A nanobody against a bacterial ACT domain-containing protein

The target was an ACT domain-containing protein from bacteria, and the binder was a nanobody.

Target sequence: MKLKQISVFLENRPGVLAELTTLLGEGGVNIRALSIAESRDFGVVRMIVPDPASAAALLGEKGYSIQVVEVLAVEVADEPGGLAKALRALAEERLNVDYLYTFMNKLSENAVIVLRIDNLDFARSVLSKRGFRLLSQEDFSRL

Starting nanobody, numbered straight along the chain: EVQLVESGGGVVQPGGSLRLSCVASRIISSILAIAWYRQTPGNQRDWLATIDSSGRTMYADSVKGRFTVSRDNAKNTVYLQMNSLRPEDTALYYCRDIDGIYWGQGTLVTVSS

The predicted pose of the binder on its target:
Amino acid sequence: MKLKQISVFLENRPGVLAELTTLLGEGGVNIRALSIAESRDFGVVRMIVPDPASAAALLGEKGYSIQVVEVLAVEVADEPGGLAKALRALAEERLNVDYLYTFMNKLSENAVIVLRIDNLDFARSVLSKRGFRLLSQEDFSRL
Amino acid sequence: EVQLVESGGGVVQPGGSLRLSCVASRIISSILAIAWYRQTPGNQRDWLATIDSSGRTMYADSVKGRFTVSRDNAKNTVYLQMNSLRPEDTALYYCRDIDGIYWGQGTLVTVSS
Repeated sequence: MKLKQISVFLENRPGVLAELTTLLGEGGVNIRALSIAESRDFGVVRMIVPDPASAAALLGEKGYSIQVVEVLAVEVADEPGGLAKALRALAEERLNVDYLYTFMNKLSENAVIVLRIDNLDFARSVLSKRGFRLLSQEDFSRL
Repeated sequence: EVQLVESGGGVVQPGGSLRLSCVASRIISSILAIAWYRQTPGNQRDWLATIDSSGRTMYADSVKGRFTVSRDNAKNTVYLQMNSLRPEDTALYYCRDIDGIYWGQGTLVTVSS
């Protein structure tokens, strides 16, 4: 199953992130990866969770503005140049990465790169043919 | 990535009104939120207003009560209605996917006698 990211739009006011994470914790939602893009006035929280449908339903019920989007997760060696190899492979095929964030895969000790990218199916094919391990939604459900 | 194109700029007199358009290259409902910014020469871009995917709006204090952001999903368009315009509203205006990284060319608004 393709990997889903939940994006949450937040006003930039005191305590708003604590409120969000408290709600998710009370709802039993484990956050596997998280990235925050913020400005002075608002923020976007991007997260990978084991069950995106349940998390999205919980957040929607509480009035959060959310989007569920497809993203690509790529395992790379946790060493100098590991990230660069994956990004070069995509660039050679003229694929643009909108944004990325990283975390450590506890099981493999490798870094995982979550990519928001146009033409996701082609990007998956490019990286797979170049020998990169791609993670699915099921991989994040087991963690 | 979503390409957004600004239009509707022009020359207006103080106290006048203008409506800007931001047209998306794909279905706007797939965009978490769209924000309007403006920039005067030599300055950084200032945030003005945001409309999210559920239709909730936010405004900078400097434009609250004068500017209204809205959207029309059928046309893949976000609007910025600007009323009671002042000379200090003269700027290049941009719309942007808040989850994206690129800026368009903008649309120029000039408020002068």

Every structure here, and every change in binding, was computed by a structure prediction model; nothing was tested in the lab.

1. The first variant carried two edits in the binder's CDR2, T50→V and D52→F. In the starting design, the first reference, T50 packed on the target's F9, a strand residue. D52 packed on F9 and on S65, in a target loop, and also hydrogen-bonded to S65. Note on T50→V with D52→F: predicted binding went down, and the reference was kept. The model could not settle on a pose for either new side chain. Phenylalanine cannot replace aspartate's hydrogen bond, which may have contributed, but the two edits were not separated.

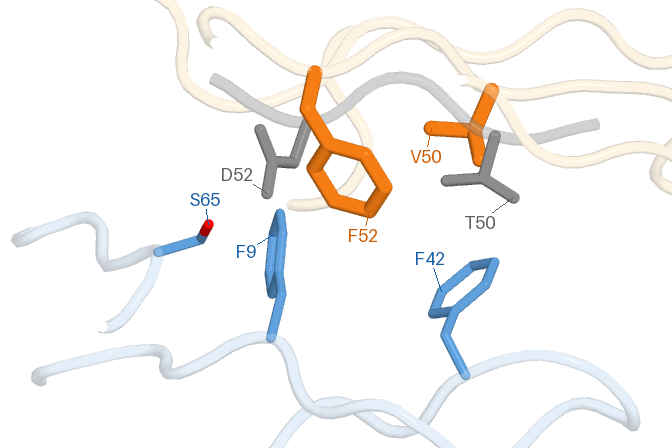
Close-up of T50→V and D52→F, with the old side chains gray, the new ones orange and the target's F9, F42 and S65 blue. These views use one predicted model apiece and draw its polar contacts as dashes; the description keeps to bonds found in a majority of the models.

2. Next came S30→V, in CDR1. S30 had only a light touch on the target's Q67, a strand residue. Summary for S30→V: a neutral change, as predicted, so serine stayed in the reference. V30 hydrogen-bonded to Q67 through its backbone. The side chain itself was not making that bond, which may be why swapping a polar group for a greasy one mattered so little.

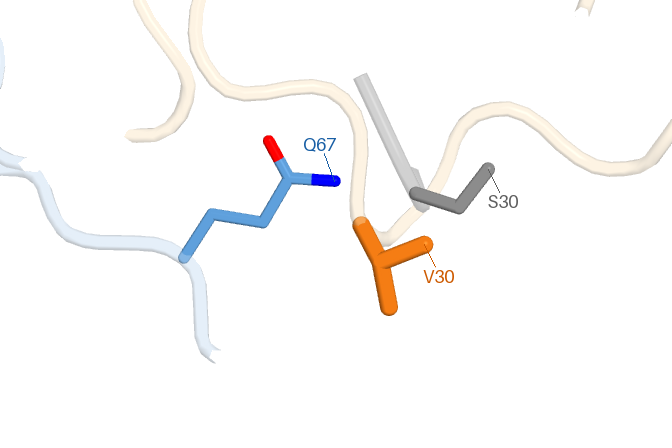
Close-up of S30→V beside the target's Q67.

3. One position along in CDR1, the edit was I31→L. I31 also grazed Q67 and did little else. Variant I31→L, scored against the target: a predicted gain in affinity, and L31 was carried into the new reference. L31 held no lasting contact of its own. Instead the pose shifted: A33 gained a backbone hydrogen bond to Q67, and D99 gained a hydrogen bond to Q5 and packed on R46, while L32 came away from S7, F9 and V44. The benefit was probably indirect, through the new pose.

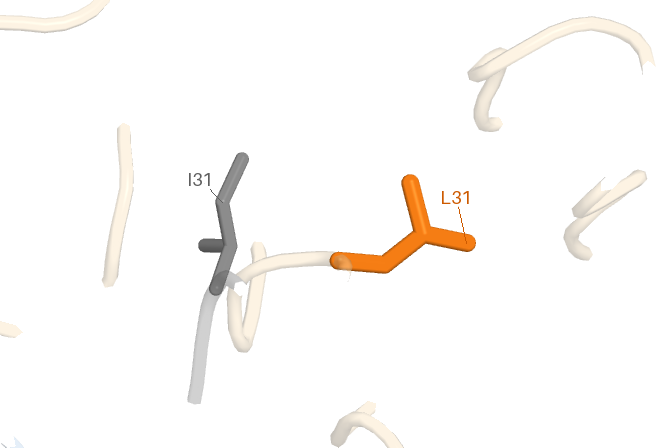
Close-up of I31→L, with the old binder laid onto the new pose and no target residue close enough to be drawn.

4. This variant returned to CDR2 with D52→I. In the shifted pose, D52 sat lightly against the target's Y64, S65 and I66. The binding call for D52→I against the target was a predicted loss, and aspartate stayed. I52 packed on F9, and the pose moved again. L32 regained F9, V44 and I66, but A33 lost its backbone hydrogen bond to Q67 and D99 no longer packed on V44. More greasy contact did not pay here, perhaps because isoleucine offers nothing polar to the loop around S65.

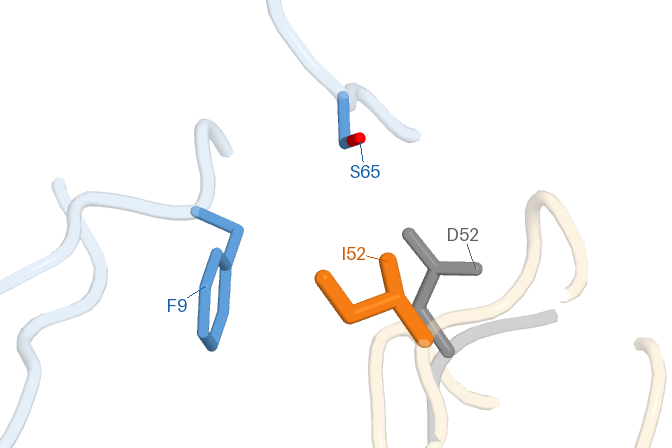
Close-up of D52→I, with the old binder laid onto the new pose and the target's F9 and S65 shown.

5. Two edits came together here: A33→R in CDR1 and D99→K in CDR3. A33 made the backbone hydrogen bond to Q67. D99 did much more: a salt bridge with the target's R46, hydrogen bonds to Q5, S7 and Y99, and packing on S7, V44, R46 and Y99. Note on A33→R with D99→K: predicted binding went down, and by a large margin, so neither was kept. No trustworthy pose emerged for either residue. Lysine would put a positive charge where one already sits on R46, a likely source of trouble, though the arginine at 33 may share the blame.

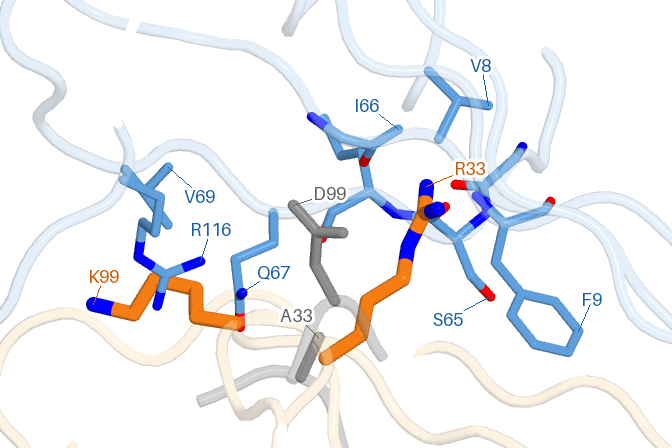
Close-up of A33→R and D99→K, with the variant laid onto the earlier design's pose, near target residues including S7, F9, S65, Q67 and R116.

6. The edit was D97→T, at the start of CDR3. D97 lightly touched the target's Q67 and R116. Summary for D97→T: a predicted setback, and D97 remained in the reference. T97 kept only the slight touch on Q67. Elsewhere, E1 lost its backbone hydrogen bond to D118, and D99 stopped packing on V44. A small side chain like threonine probably gave this spot too little surface to work with.

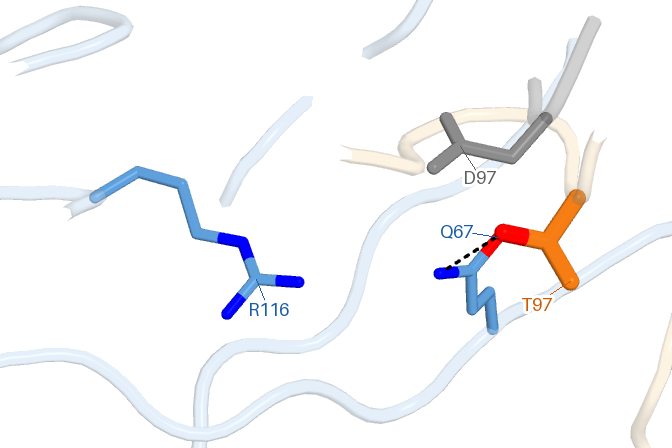
Close-up of D97→T beside the target's Q67 and R116.

7. Two CDR3 edits followed, D99→V and Y102→N. D99 still held its salt bridge with R46 and its hydrogen bonds to Q5, S7 and Y99, while Y102 brushed N96 and D98. Variant D99→V with Y102→N, scored against the target: a predicted loss in affinity, and both residues were retained. Neither new side chain kept a steady contact. The pose shifted, L32 packed on S7, F9 and V44, and I101 lost D98. Valine has no charge to pair with R46, a plausible part of the loss, but the pair was never split.

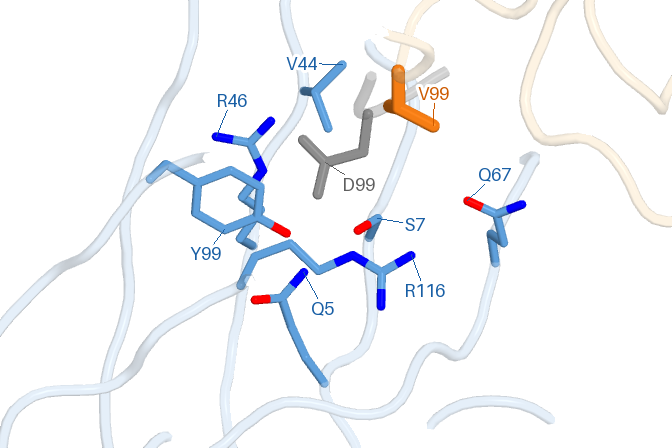
Close-up of D99→V near the target's Q5, S7, V44, R46, Q67, Y99 and R116.

8. In CDR1, the edit was L32→A. In the reference, L32 did no more than skim Q67. The binding call for L32→A against the target was a predicted gain, and A32 joined L31 in the new reference. A32 packed on Q67, yet A33 lost its backbone hydrogen bond to Q67, and D99 lost its hydrogen bond to Q5 and its packing on V44. The contacts do not clearly account for the gain; perhaps a smaller side chain simply sat better against polar Q67.

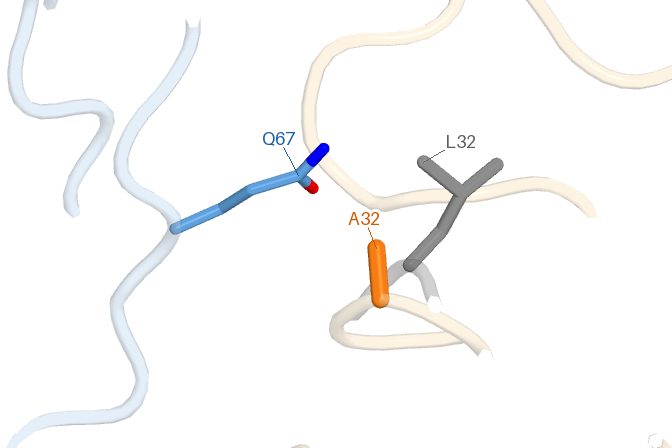
Close-up of L32→A beside the target's Q67.

9. The next pair was D52→H in CDR2 and I101→Q in CDR3. D52 packed on S65, and I101 packed on the target's D98 and Y99. Note on D52→H with I101→Q: predicted binding went down sharply, and the reference was unchanged. Neither new residue had a pose worth trusting. Glutamine is polar where isoleucine had been packing, which may have hurt, but histidine at 52 could equally have been responsible.

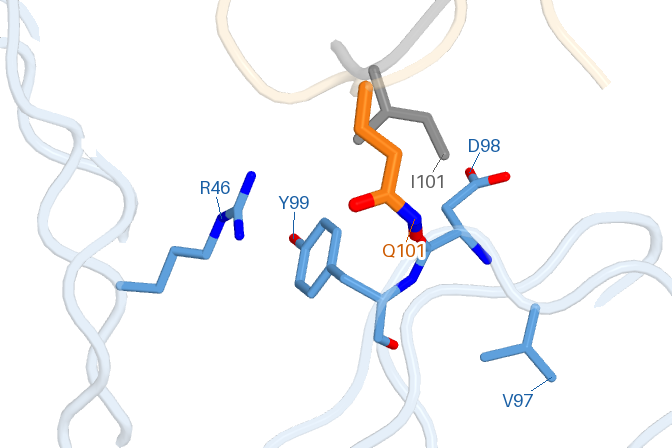
Close-up of I101→Q near the target's R46, V97, D98 and Y99.

10. A single CDR2 edit came next, M58→V. M58 packed on F9. Summary for M58→V: a large predicted setback, so methionine stayed. The model gave no reliable placement for V58. Valine is shorter than methionine, and probably could not cover F9 as well.

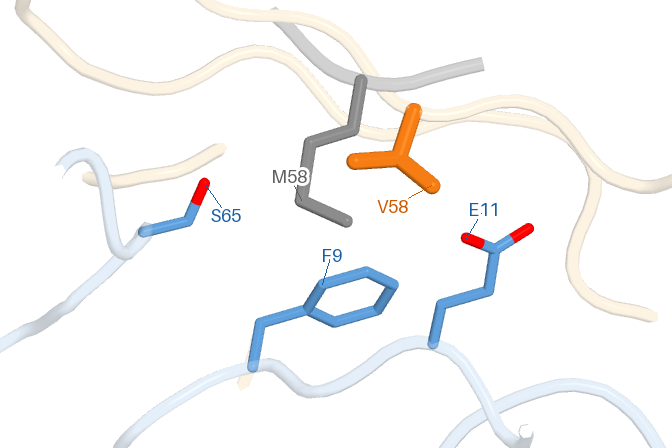
Close-up of M58→V near the target's F9, E11 and S65.

11. This variant paired S30→V in CDR1 with D52→N in CDR2. S30 had no steady contact, and D52 packed on S65. Variant S30→V with D52→N, scored against the target: a predicted gain in affinity, and both edits entered the reference. V30 still touched nothing steadily. N52 kept S65 and added side-chain hydrogen bonds to the backbone of G63 and Y64. E1 formed a salt bridge with R116, and A33 packed on S65. Asparagine's uncharged, polar side chain seems to suit this loop, although the edits were not tested apart in this background.

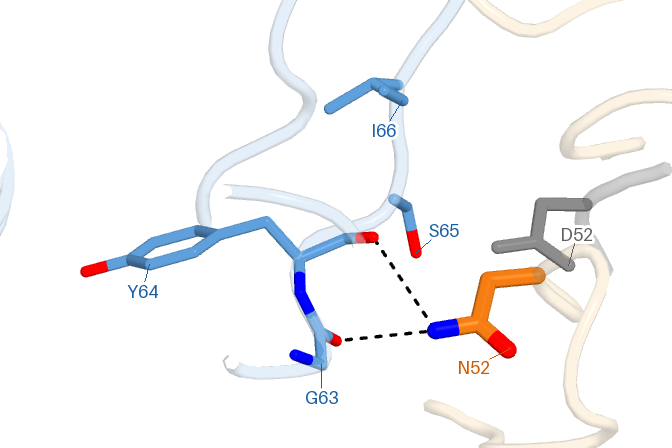
Close-up of D52→N near the target's G63, Y64, S65 and I66.

12. Position 101 in CDR3 came up again, alone, with I101→N. I101 packed on the target's D98 and R116. The binding call for I101→N against the target was a large predicted loss, and isoleucine stayed. N101 had no dependable pose. Its polar side chain likely gave up the greasy packing that isoleucine supplied.

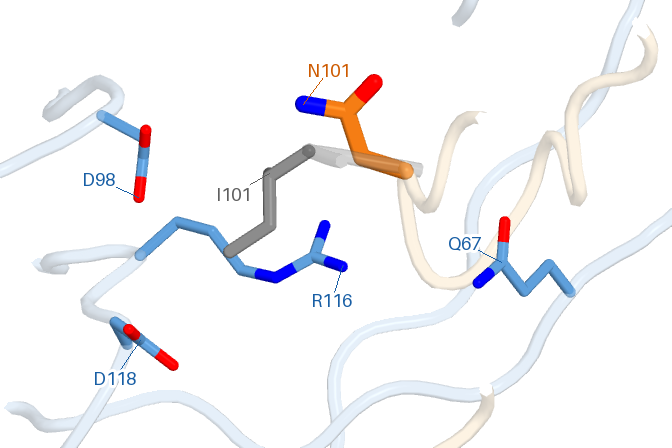
Close-up of I101→N, with the variant laid onto the earlier design's pose and the target's Q67, D98, R116 and D118 shown.

13. The edit was N52→V, on the asparagine now in the reference. N52 hydrogen-bonded to the backbone of G63 and Y64 and packed on S65. Note on N52→V: predicted binding went down by a wide margin, and N52 was retained. V52 could not be placed with confidence. Valine's side chain cannot form hydrogen bonds, which fits the loss.

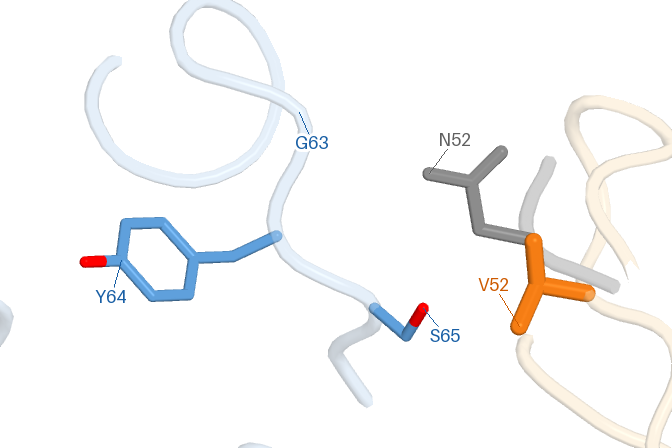
Close-up of N52→V near the target's G63, Y64 and S65.

14. Two CDR3 edits arrived together, G100→D and Y102→F. G100 made slight contact with Q67 and R116, while Y102 packed on and hydrogen-bonded to the target's D118. Summary for G100→D with Y102→F: a large predicted setback, and neither was adopted. Both new residues lacked a convincing pose. Phenylalanine has no hydroxyl to keep the bond to D118, one possible cause, but the aspartate at 100 cannot be ruled out.

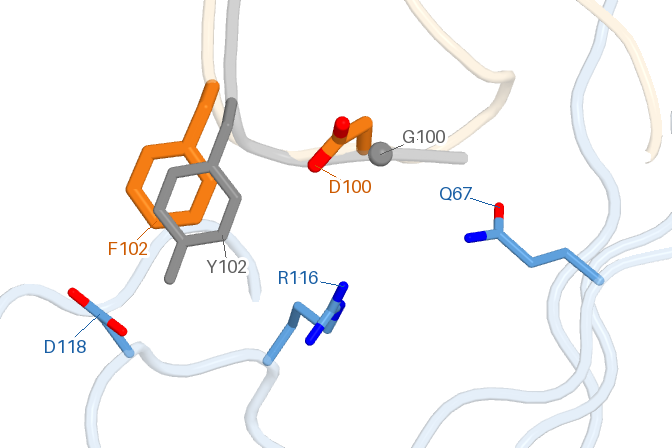
Close-up of G100→D and Y102→F near the target's Q67, R116 and D118.

15. This variant combined M58→L in CDR2 with D97→F in CDR3. M58 packed on F9, and D97 packed on Q67. Variant M58→L with D97→F, scored against the target: a predicted gain in affinity, and both edits were carried into the reference. L58 still packed on F9, and F97 still packed on Q67. With the partners unchanged, the contacts do not say which edit helped; the larger, greasy F97 may have covered Q67 more fully.

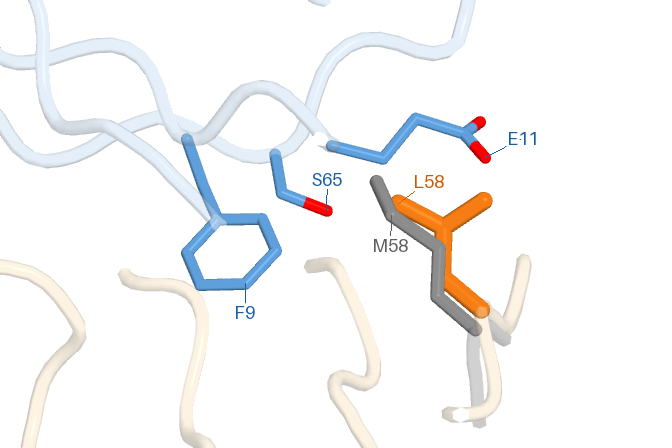
Close-up of M58→L near the target's F9, E11 and S65.

That last variant was the overall best, predicted to bind far better than the starting design. It carried S30→V, I31→L, L32→A, D52→N, M58→L and D97→F.

Final nanobody: EVQLVESGGGVVQPGGSLRLSCVASRIISVLAAIAWYRQTPGNQRDWLATINSSGRTLYADSVKGRFTVSRDNAKNTVYLQMNSLRPEDTALYYCRFIDGIYWGQGTLVTVSS

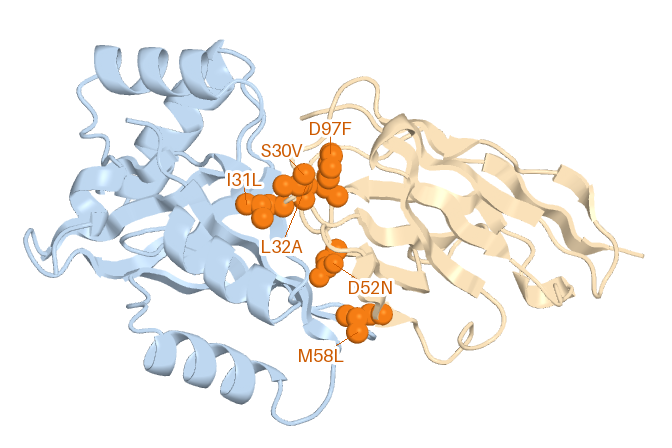
The whole final complex, with the target pale blue, the binder pale orange and the side chains that differ from the start shown as orange spheres.

What did this target want from a binder? The predictions favored greasy side chains around F9, where W47, L58 and I98 all packed. At 58, leucine was accepted alongside another edit, while valine alone did badly. At 52, they favored a side chain that can hydrogen-bond to the loop at G63 and Y64: asparagine did well, and isoleucine and valine each failed alone. At 99, they favored keeping aspartate, which pairs with R46 and also reaches Q5, S7 and Y99; lysine and valine both came with losses, though never by themselves. At 101, they favored greasy isoleucine against D98, R116 and D118, and asparagine there was costly. Y102, bonded to D118, looked worth keeping, on less certain evidence. Beside Q67, a small residue at 32 was favored, and at 97 phenylalanine looked promising while threonine did not. E1 is best left free to pair with R116. The things to avoid, then, are greasy residues at 52, polar ones at 101, and any edit that costs position 99 its negative charge.